# Substitutions in a minibinder against a C-type lysozyme inhibitor domain-containing protein

The target was a C-type lysozyme inhibitor domain-containing protein from Rhodobacterales.

Target sequence: MRSKDLVLSAGLVLCAGVAMADEMPQMTPAPEVFHYVCDRGVGIDAVYTGTDDAPAAVIYAEGRLISMSQAVSASGARYAEAAGASGYEWWTKGDTATLSYFDANYGESVTLFAFCNVAE

Starting binder sequence: PPKSRYPYSDEEAQELISEVYYIIADVVDNADDYDSFDDLLDEILYRIRYDVGLEDEDAYYIIQDVAHDLQFDPDADPDVLRAANALLRRLRQ

Folding the sequences together gives this model.
């Protein structure tokens, strides 16, 4: 069917794979930085990190780095600075995001920067 | 990793978010029919449980998403947002 997939190149893949693995040092890629522009023209930068089992985010906002862990959400990805305590929340939905602050004493989040969109 | 504790796909979640929003909005629009704010919240939770079919744990995250979306809608009725936040406080207890 796919004669080019028969693709005798496939046999070479095994050989190339072994040679590449043995000869080249692996560099861990630098994490990607996402540059968001929010309402009022405010910039927020984010790096998404952690493991598949423990996703995390670090954002630069309000003059500081904020380290957060992923929390449960019905949609998108929600990251919280503190579980069950007051702290920043970063909620992404595709290329959009919102920075909020959860006040555990009041039980509500207050939006700080809305309509954050990836600039690049 | 997936949102392992949430049983719905993104598409299903969006449909549930819409349904729950309209329940909250409808009950709030008819607030005069209720003797108290607590009775109003009871009706909303009843419809979510029995008309939508969501248990409280799942309803919590759907309502959280509704409240999140309302904060960015300049035409949103602030009473609907207030009811959504009050439901979250009740369900968190």
């Amino acid at each position: 069917m796919r004669s080019k997939d028969l693709v005798l190149s496939a046999g070479l893949v095994l050989c190339a794979g072994v040679a590449m693995a043995d000869e080249m040092p692996q560099m861990t890629p630098a994490p990607e930085v996402f540059h968001y522009v929010c309402d009022r023209g405010v910039g927020i930068d984010a790096v998404y990190t952690g493991t598949d089992d423990a996703p995390a985010a670090v954002i630069y906002a309000e003059g500081r780095l904020i380290s957060m862990s992923q929390a449960v959400s019905a949609s998108g990805a929600r990251y919280a600075e503190a579980a069950g305590a007051s702290g920043y929340e970063w909620w992404t939905k595709g290329d959009t995001a919102t920075l909020s602050y959860f006040d555990a004493n009041y039980g509500e989040s207050v939006t700080l920067f809305a309509f954050c969109n990836v600039a690049e | 990793p997936p949102k392992s504790r949430y049983p719905y796909s993104d598409e299903e979640a969006q449909e549930l978010i819409s349904e729950v929003y309209y329940i909250i909005a409808d009950v709030v629009d008819n607030a005069d029919d209720y003797d108290s704010f607590d009775d109003l919240l009871d009706e909303i939770l009843y419809r979510i449980r029995y008309d939508v079919g969501l248990e409280d744990e799942d309803a919590y995250y759907i309502i959280q998403d509704v409240a999140h979306d309302l904060q960015f809608d300049p035409d949103a009725d602030p009473d609907v947002l207030r009811a959504a936040n009050a439901l979250l406080r009740r369900l968190r207890q």

All structures and binding effects described here were computed, and would need experiments to confirm them.

## Helices facing the target's strands and loops

The first mutant combined Q64E in binder helix 3 with N85R in helix 4, and the model expected binding to hold. E64 lay against target W91 as the glutamine had, while R85 gave up the asparagine's contact with target E108. The starting design remained the template, the best design so far and the basis for the next mutant.

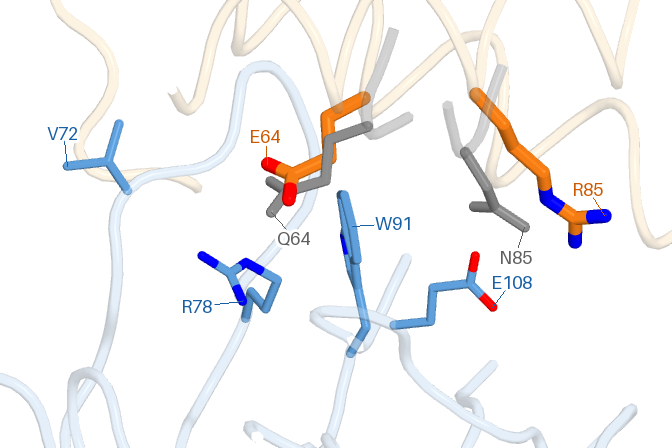
Q64E and N85R near target V72, R78, W91 and E108, with old side chains in gray, new ones in orange and target residues in blue. Each close-up shows one of several predicted models, with close polar atoms joined by dashes; some don't hold up in repeat predictions, and the text doesn't count them.

With D10E in helix 1, the predicted complex was tighter than with the template. D10 had made no lasting contact, whereas E10 rested on target S75 and hydrogen-bonded to the backbone of target G76. Binder A13 also came against target A74. The extra methylene probably brought the same charge within reach of this loop. D10E was carried forward.

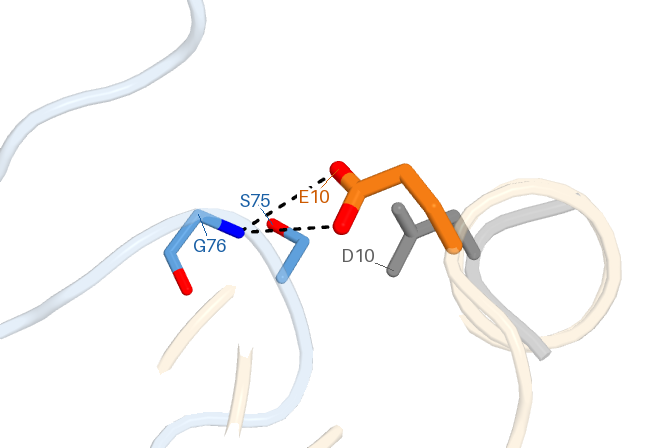
D10E beside target S75 and G76.

R89P in helix 4 was flagged for a predicted loss of affinity. The arginine had formed a salt bridge with target E108, and proline made no stable contact in its place. Lacking a backbone amide hydrogen, proline may also have disturbed the helix. The template kept R89.

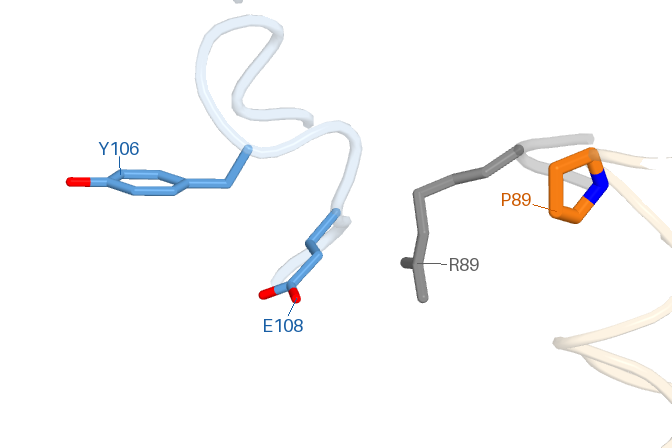
R89P near target Y106 and E108.

For I17T in helix 1 together with N85R, the model expected binding to fall sharply. I17 had only grazed target S75, and threonine lost even that. R85 retained marginal contact with target E108, and binder D65 lost its hydrogen bond to the target S75 backbone. This mutant could not apportion the loss between its substitutions, and neither was kept.

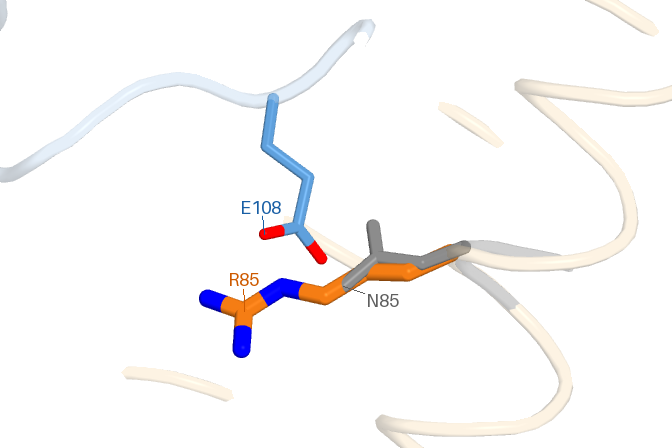
N85R shown with target E108.

The complex bearing D65F in helix 3 was predicted to be far looser than with the template. D65 had nestled against target A74 and W91, hydrogen-bonded to the backbone and side chain of target S75, and formed a salt bridge with target K93. The mutant could not be placed reliably on the target, plausibly because a bulky ring could neither fit this site nor supply its polar bonds. D65 was retained.

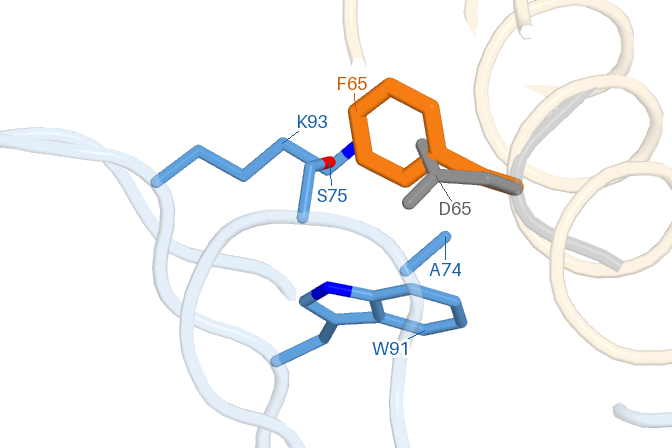
D65F laid onto the earlier design's pose, with target A74, S75, W91 and K93.

## Binder loops and the neighboring helices

Y6F, in the binder's N-terminal loop, registered as a predicted gain in affinity. Both rings lay against target S73 and A74, so the contacts did not explain the difference. Removing the hydroxyl may have spared the cost of partly burying a polar group. Y6F joined the template.

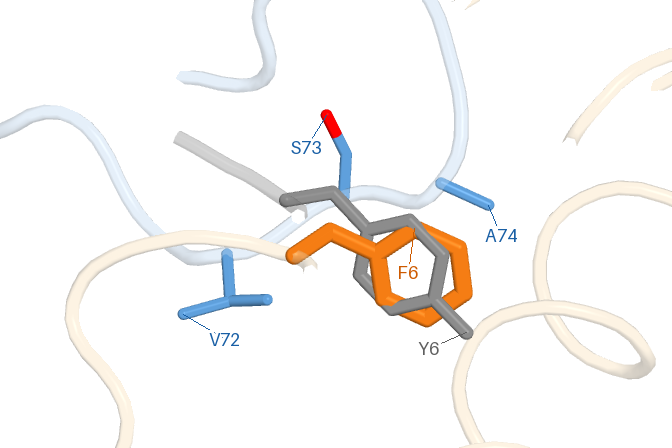
Y6F beside target V72, S73 and A74.

For F72D, in the loop after helix 3, the model expected binding to rise. Phenylalanine had covered target T98, T111, A114 and F115. Aspartate stayed against T98 and hydrogen-bonded to both threonines. Pairing with their hydroxyls appeared to be worth more than the broader nonpolar contact, and this mutant became the template.

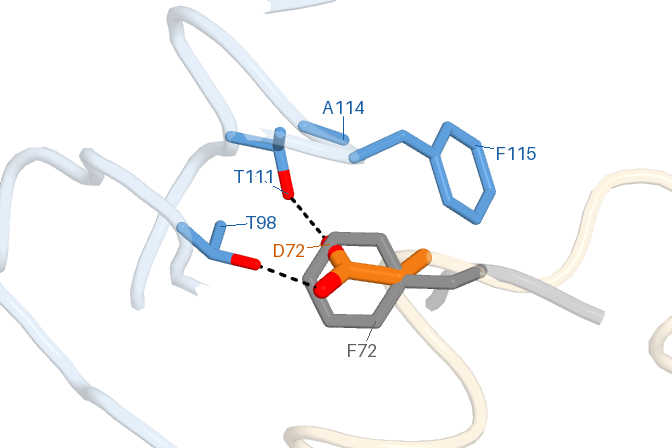
F72D with target T98, T111, A114 and F115.

With R89E in helix 4, the modelled complex was looser. R89 had formed a salt bridge with target E108 and a hydrogen bond to the backbone of target Y106, whereas glutamate only brushed Y106. Binder R92 also lost contact with target F102. Together with R89P, this suggested that a positive charge opposite E108 was useful, and R89 stayed.

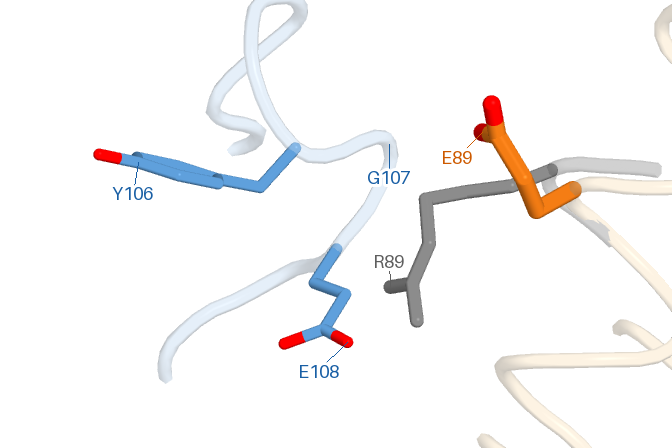
R89E near target Y106, G107 and E108.

The loop substitution D72E was flagged as making little difference to predicted affinity. Glutamate kept the packing and hydrogen bond with target T98 but lacked the bond to target T111. The site seemed to accept a carboxylate at either length, and the template was unchanged.

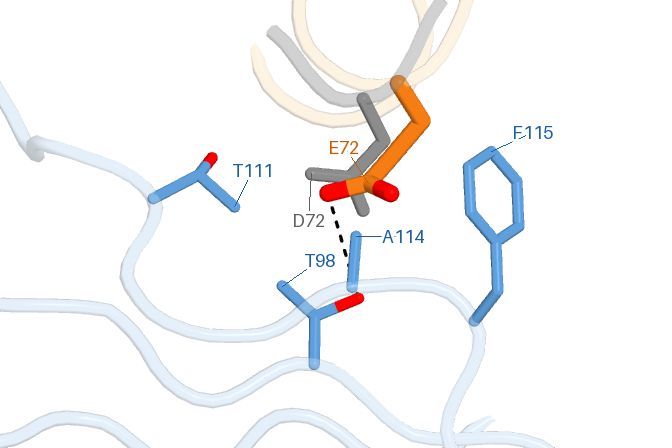
D72E with target T98, T111, A114 and F115.

For K3R in the N-terminal loop combined with Q71K in helix 3, the model expected stronger binding. R3 hydrogen-bonded to the backbone of target A74, where K3 had found no steady partner. K71 kept the glutamine's hydrogen bond to target T111 and exchanged packing on target S109 for a bond to target S100. Binder D72 settled against target T111 and A114 but lost its bond to target T98, and binder R92 left target F102. Both substitutions were carried forward, their separate effects unresolved by this mutant.

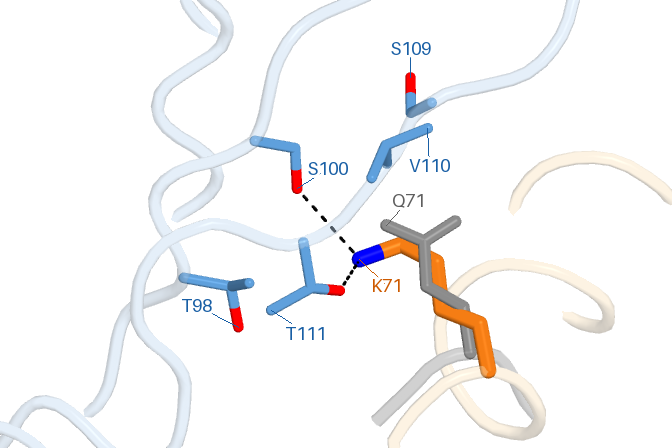
Q71K among target T98, S100, S109, V110 and T111.

The complex bearing the reversion K71Q, with R3 still present, was predicted to be looser than with the template. Glutamine lay against target S109 and hydrogen-bonded to its backbone and to target T111, but not to target S100. Binder D72 regained its bond to target T98 and lost its packing on T111. This isolated a benefit from lysine, perhaps through its reach to S100, and K71 was retained.

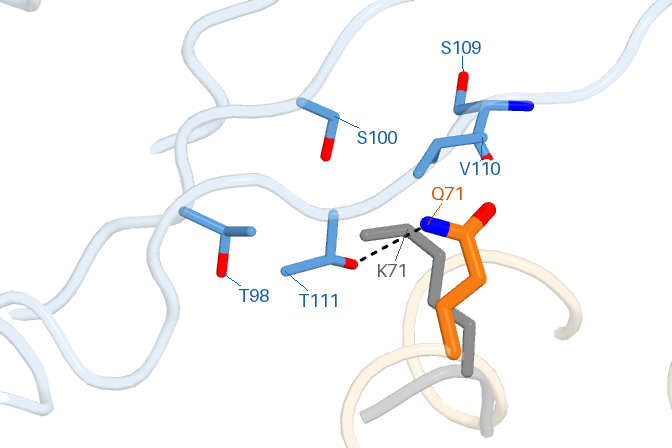
K71Q among target T98, S100, S109, V110 and T111.

## Around target A74, S75 and W91

D65E in helix 3 was flagged for a large predicted loss of affinity. Glutamate reproduced the aspartate's contacts with target A74, S75, W91 and K93, and added packing on S75. However, binder Q14 lost its hydrogen bond to S75, and binder D69 lost its salt bridge with K93. The longer side chain may have kept its own partners at the expense of its neighbors, and it was not adopted.

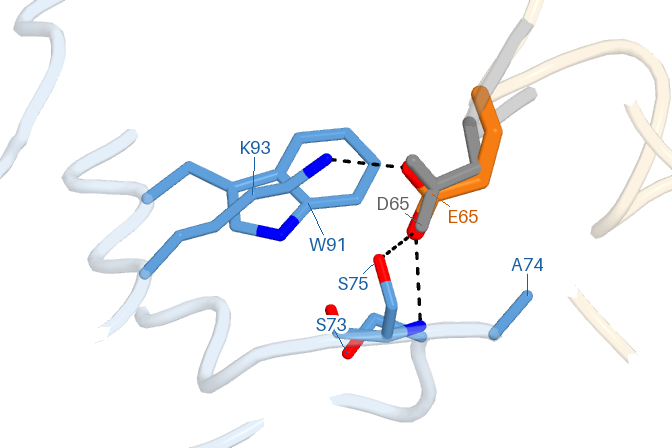
D65E with target S73, A74, S75, W91 and K93.

For A13K in helix 1, the model expected binding to drop steeply. The alanine methyl had sat directly against target A74, and no dependable binding arrangement emerged with lysine. There was probably too little room for a long, charged side chain so close to the target loop. The template kept A13.

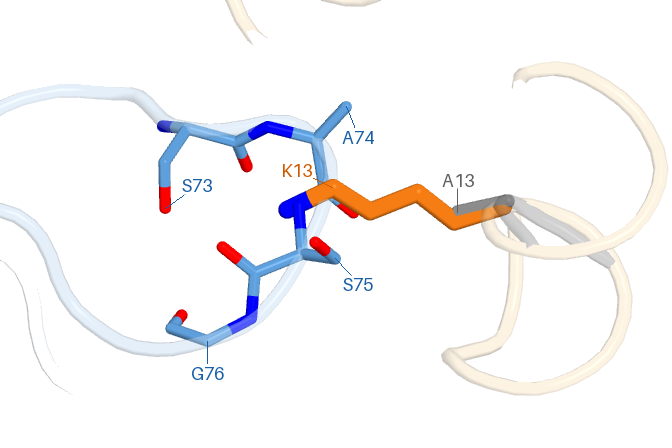
A13K laid onto the earlier design's pose, with target S73, A74, S75 and G76.

With H68F in helix 3, the predicted complex was about as tight as with the template. Phenylalanine preserved the histidine's packing against target W91 and T98 and also touched target K93. A flat ring seemed sufficient here, with or without the imidazole nitrogens. H68 remained in place.

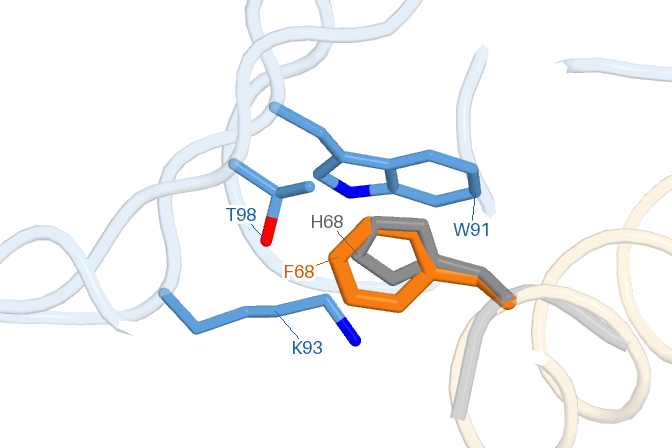
H68F beside target W91, K93 and T98.

D65G registered as a predicted loss of affinity. Glycine gave up the hydrogen bonds to target S75, the salt bridge with target K93 and the packing on target A74, and only skimmed target W91. Binder E10 gained a hydrogen bond to S75, which may have compensated in part. The loss was milder than with phenylalanine or glutamate, suggesting that this site tolerated a gap better than extra bulk. D65 was again retained.

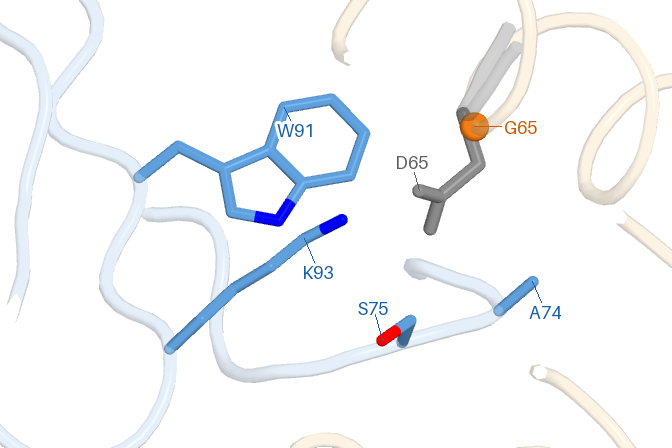
D65G with target A74, S75, W91 and K93.

For H68Q, the model expected weaker binding. Glutamine still met target W91 but no longer target T98. Binder K71 traded its hydrogen bonds to target S100 and T111 for one to the target S109 backbone, and binder D72 lost its bond to T111. Since phenylalanine had been tolerated, a ring at position 68 probably helped to seat this end of helix 3. The substitution was set aside.

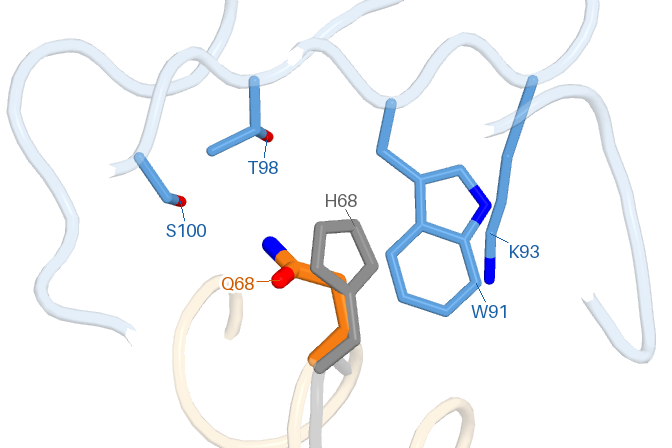
H68Q beside target W91, K93, T98 and S100.

The complex bearing Q64D in helix 3 was predicted to be much looser than with the template. Aspartate stayed against target W91 and replaced a hydrogen bond to target R78 with a salt bridge, while binder K71 lost its bond to target T111. These contacts did not readily explain so large a loss. Glutamate had been tolerated earlier alongside N85R, which pointed to aspartate's shorter reach or poorer helix propensity more than to its charge. Q64 was kept.

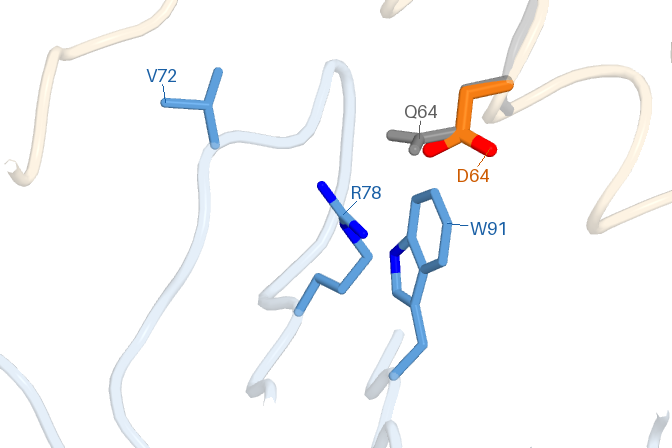
Q64D near target V72, R78 and W91.

## Helix 4 opposite target E108

N85R on its own was flagged as leaving predicted affinity about the same. Arginine kept the packing on target E108 and added a salt bridge to it and a hydrogen bond to the target S109 backbone. Binder I62 reached target A74 and binder R92 bonded to the target A104 backbone, while binder Q64 lost its bond to target R78. The new contacts brought no net gain, and the template stood. This result made I17T the likelier cause of the loss when the two were paired, although the template had since changed.

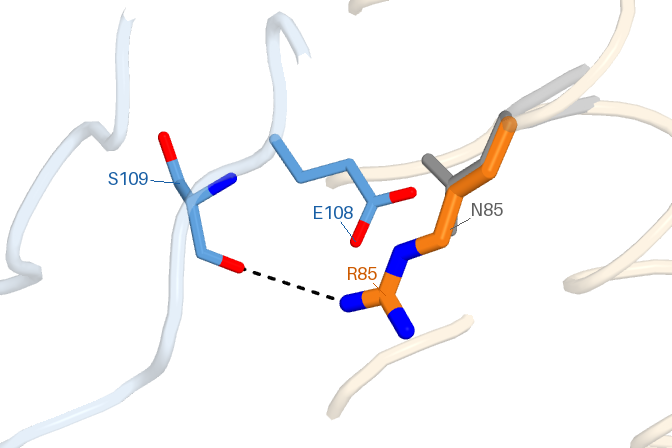
N85R beside target E108 and S109.

For N85Y, the model expected binding to fall by a wide margin. Asparagine had rested against target E108, whereas the tyrosine mutant's position on the target was too uncertain to assign contacts. Because the long but flexible arginine had been accommodated, the ring's rigid shape was a more plausible cause than size alone. N85 was retained.

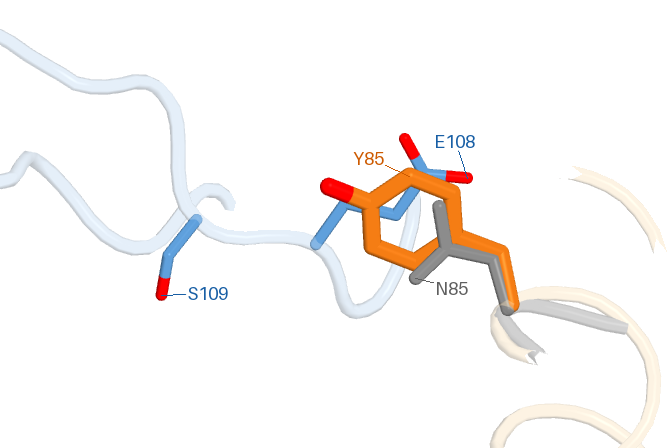
N85Y laid onto the earlier design's pose, with target E108 and S109.

## The interface as a whole

The best design carried K3R, Y6F, D10E, Q71K and F72D, and was predicted to bind far better than the starting design, with a confidently modelled interface.

Final binder sequence: PPRSRFPYSEEEAQELISEVYYIIADVVDNADDYDSFDDLLDEILYRIRYDVGLEDEDAYYIIQDVAHDLKDDPDADPDVLRAANALLRRLRQ

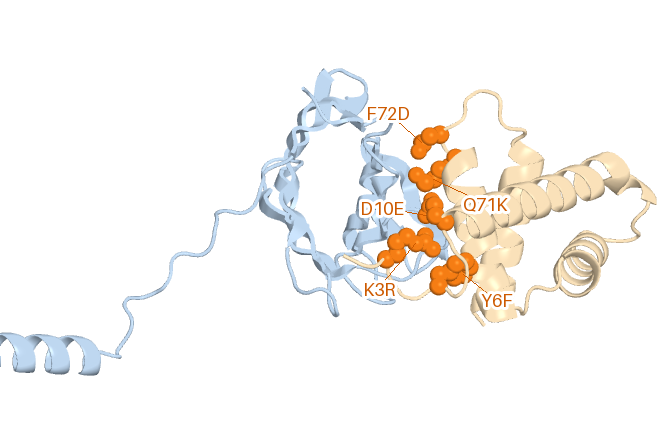
The final complex, with the target in pale blue, the binder in pale orange and the side chains that differ from the start as orange spheres.

The predictions favored a close fit around the target loop from V72 to G76. Aspartate at binder position 65, linking target S75 and K93, outperformed every replacement tried. Around it, the preferred binder residues were a small alanine at 13, a glutamate at 10 long enough to reach the loop, and phenylalanine over tyrosine at 6. Binder R3 also reached this loop, although its own contribution was never isolated.

Along the target's strands, the predictions favored glutamine or possibly glutamate at binder position 64 and an aromatic ring at 68, both against target W91. Lysine at 71 and a carboxylate at 72 suited the hydroxyl-rich patch of target T98, S100 and T111. Opposite target E108, arginine was preferred at 89, and either asparagine or arginine served at 85.

The binder changes to avoid, by these predictions, were added bulk at 13 or 65, glycine at 65, aspartate at 64, loss of the ring at 68, tyrosine at 85, proline or glutamate at 89, and probably threonine at 17. Side-chain length deserved as much attention as charge: exchanging aspartate for glutamate improved predicted binding at position 10, made little difference at 72 and greatly weakened it at 65.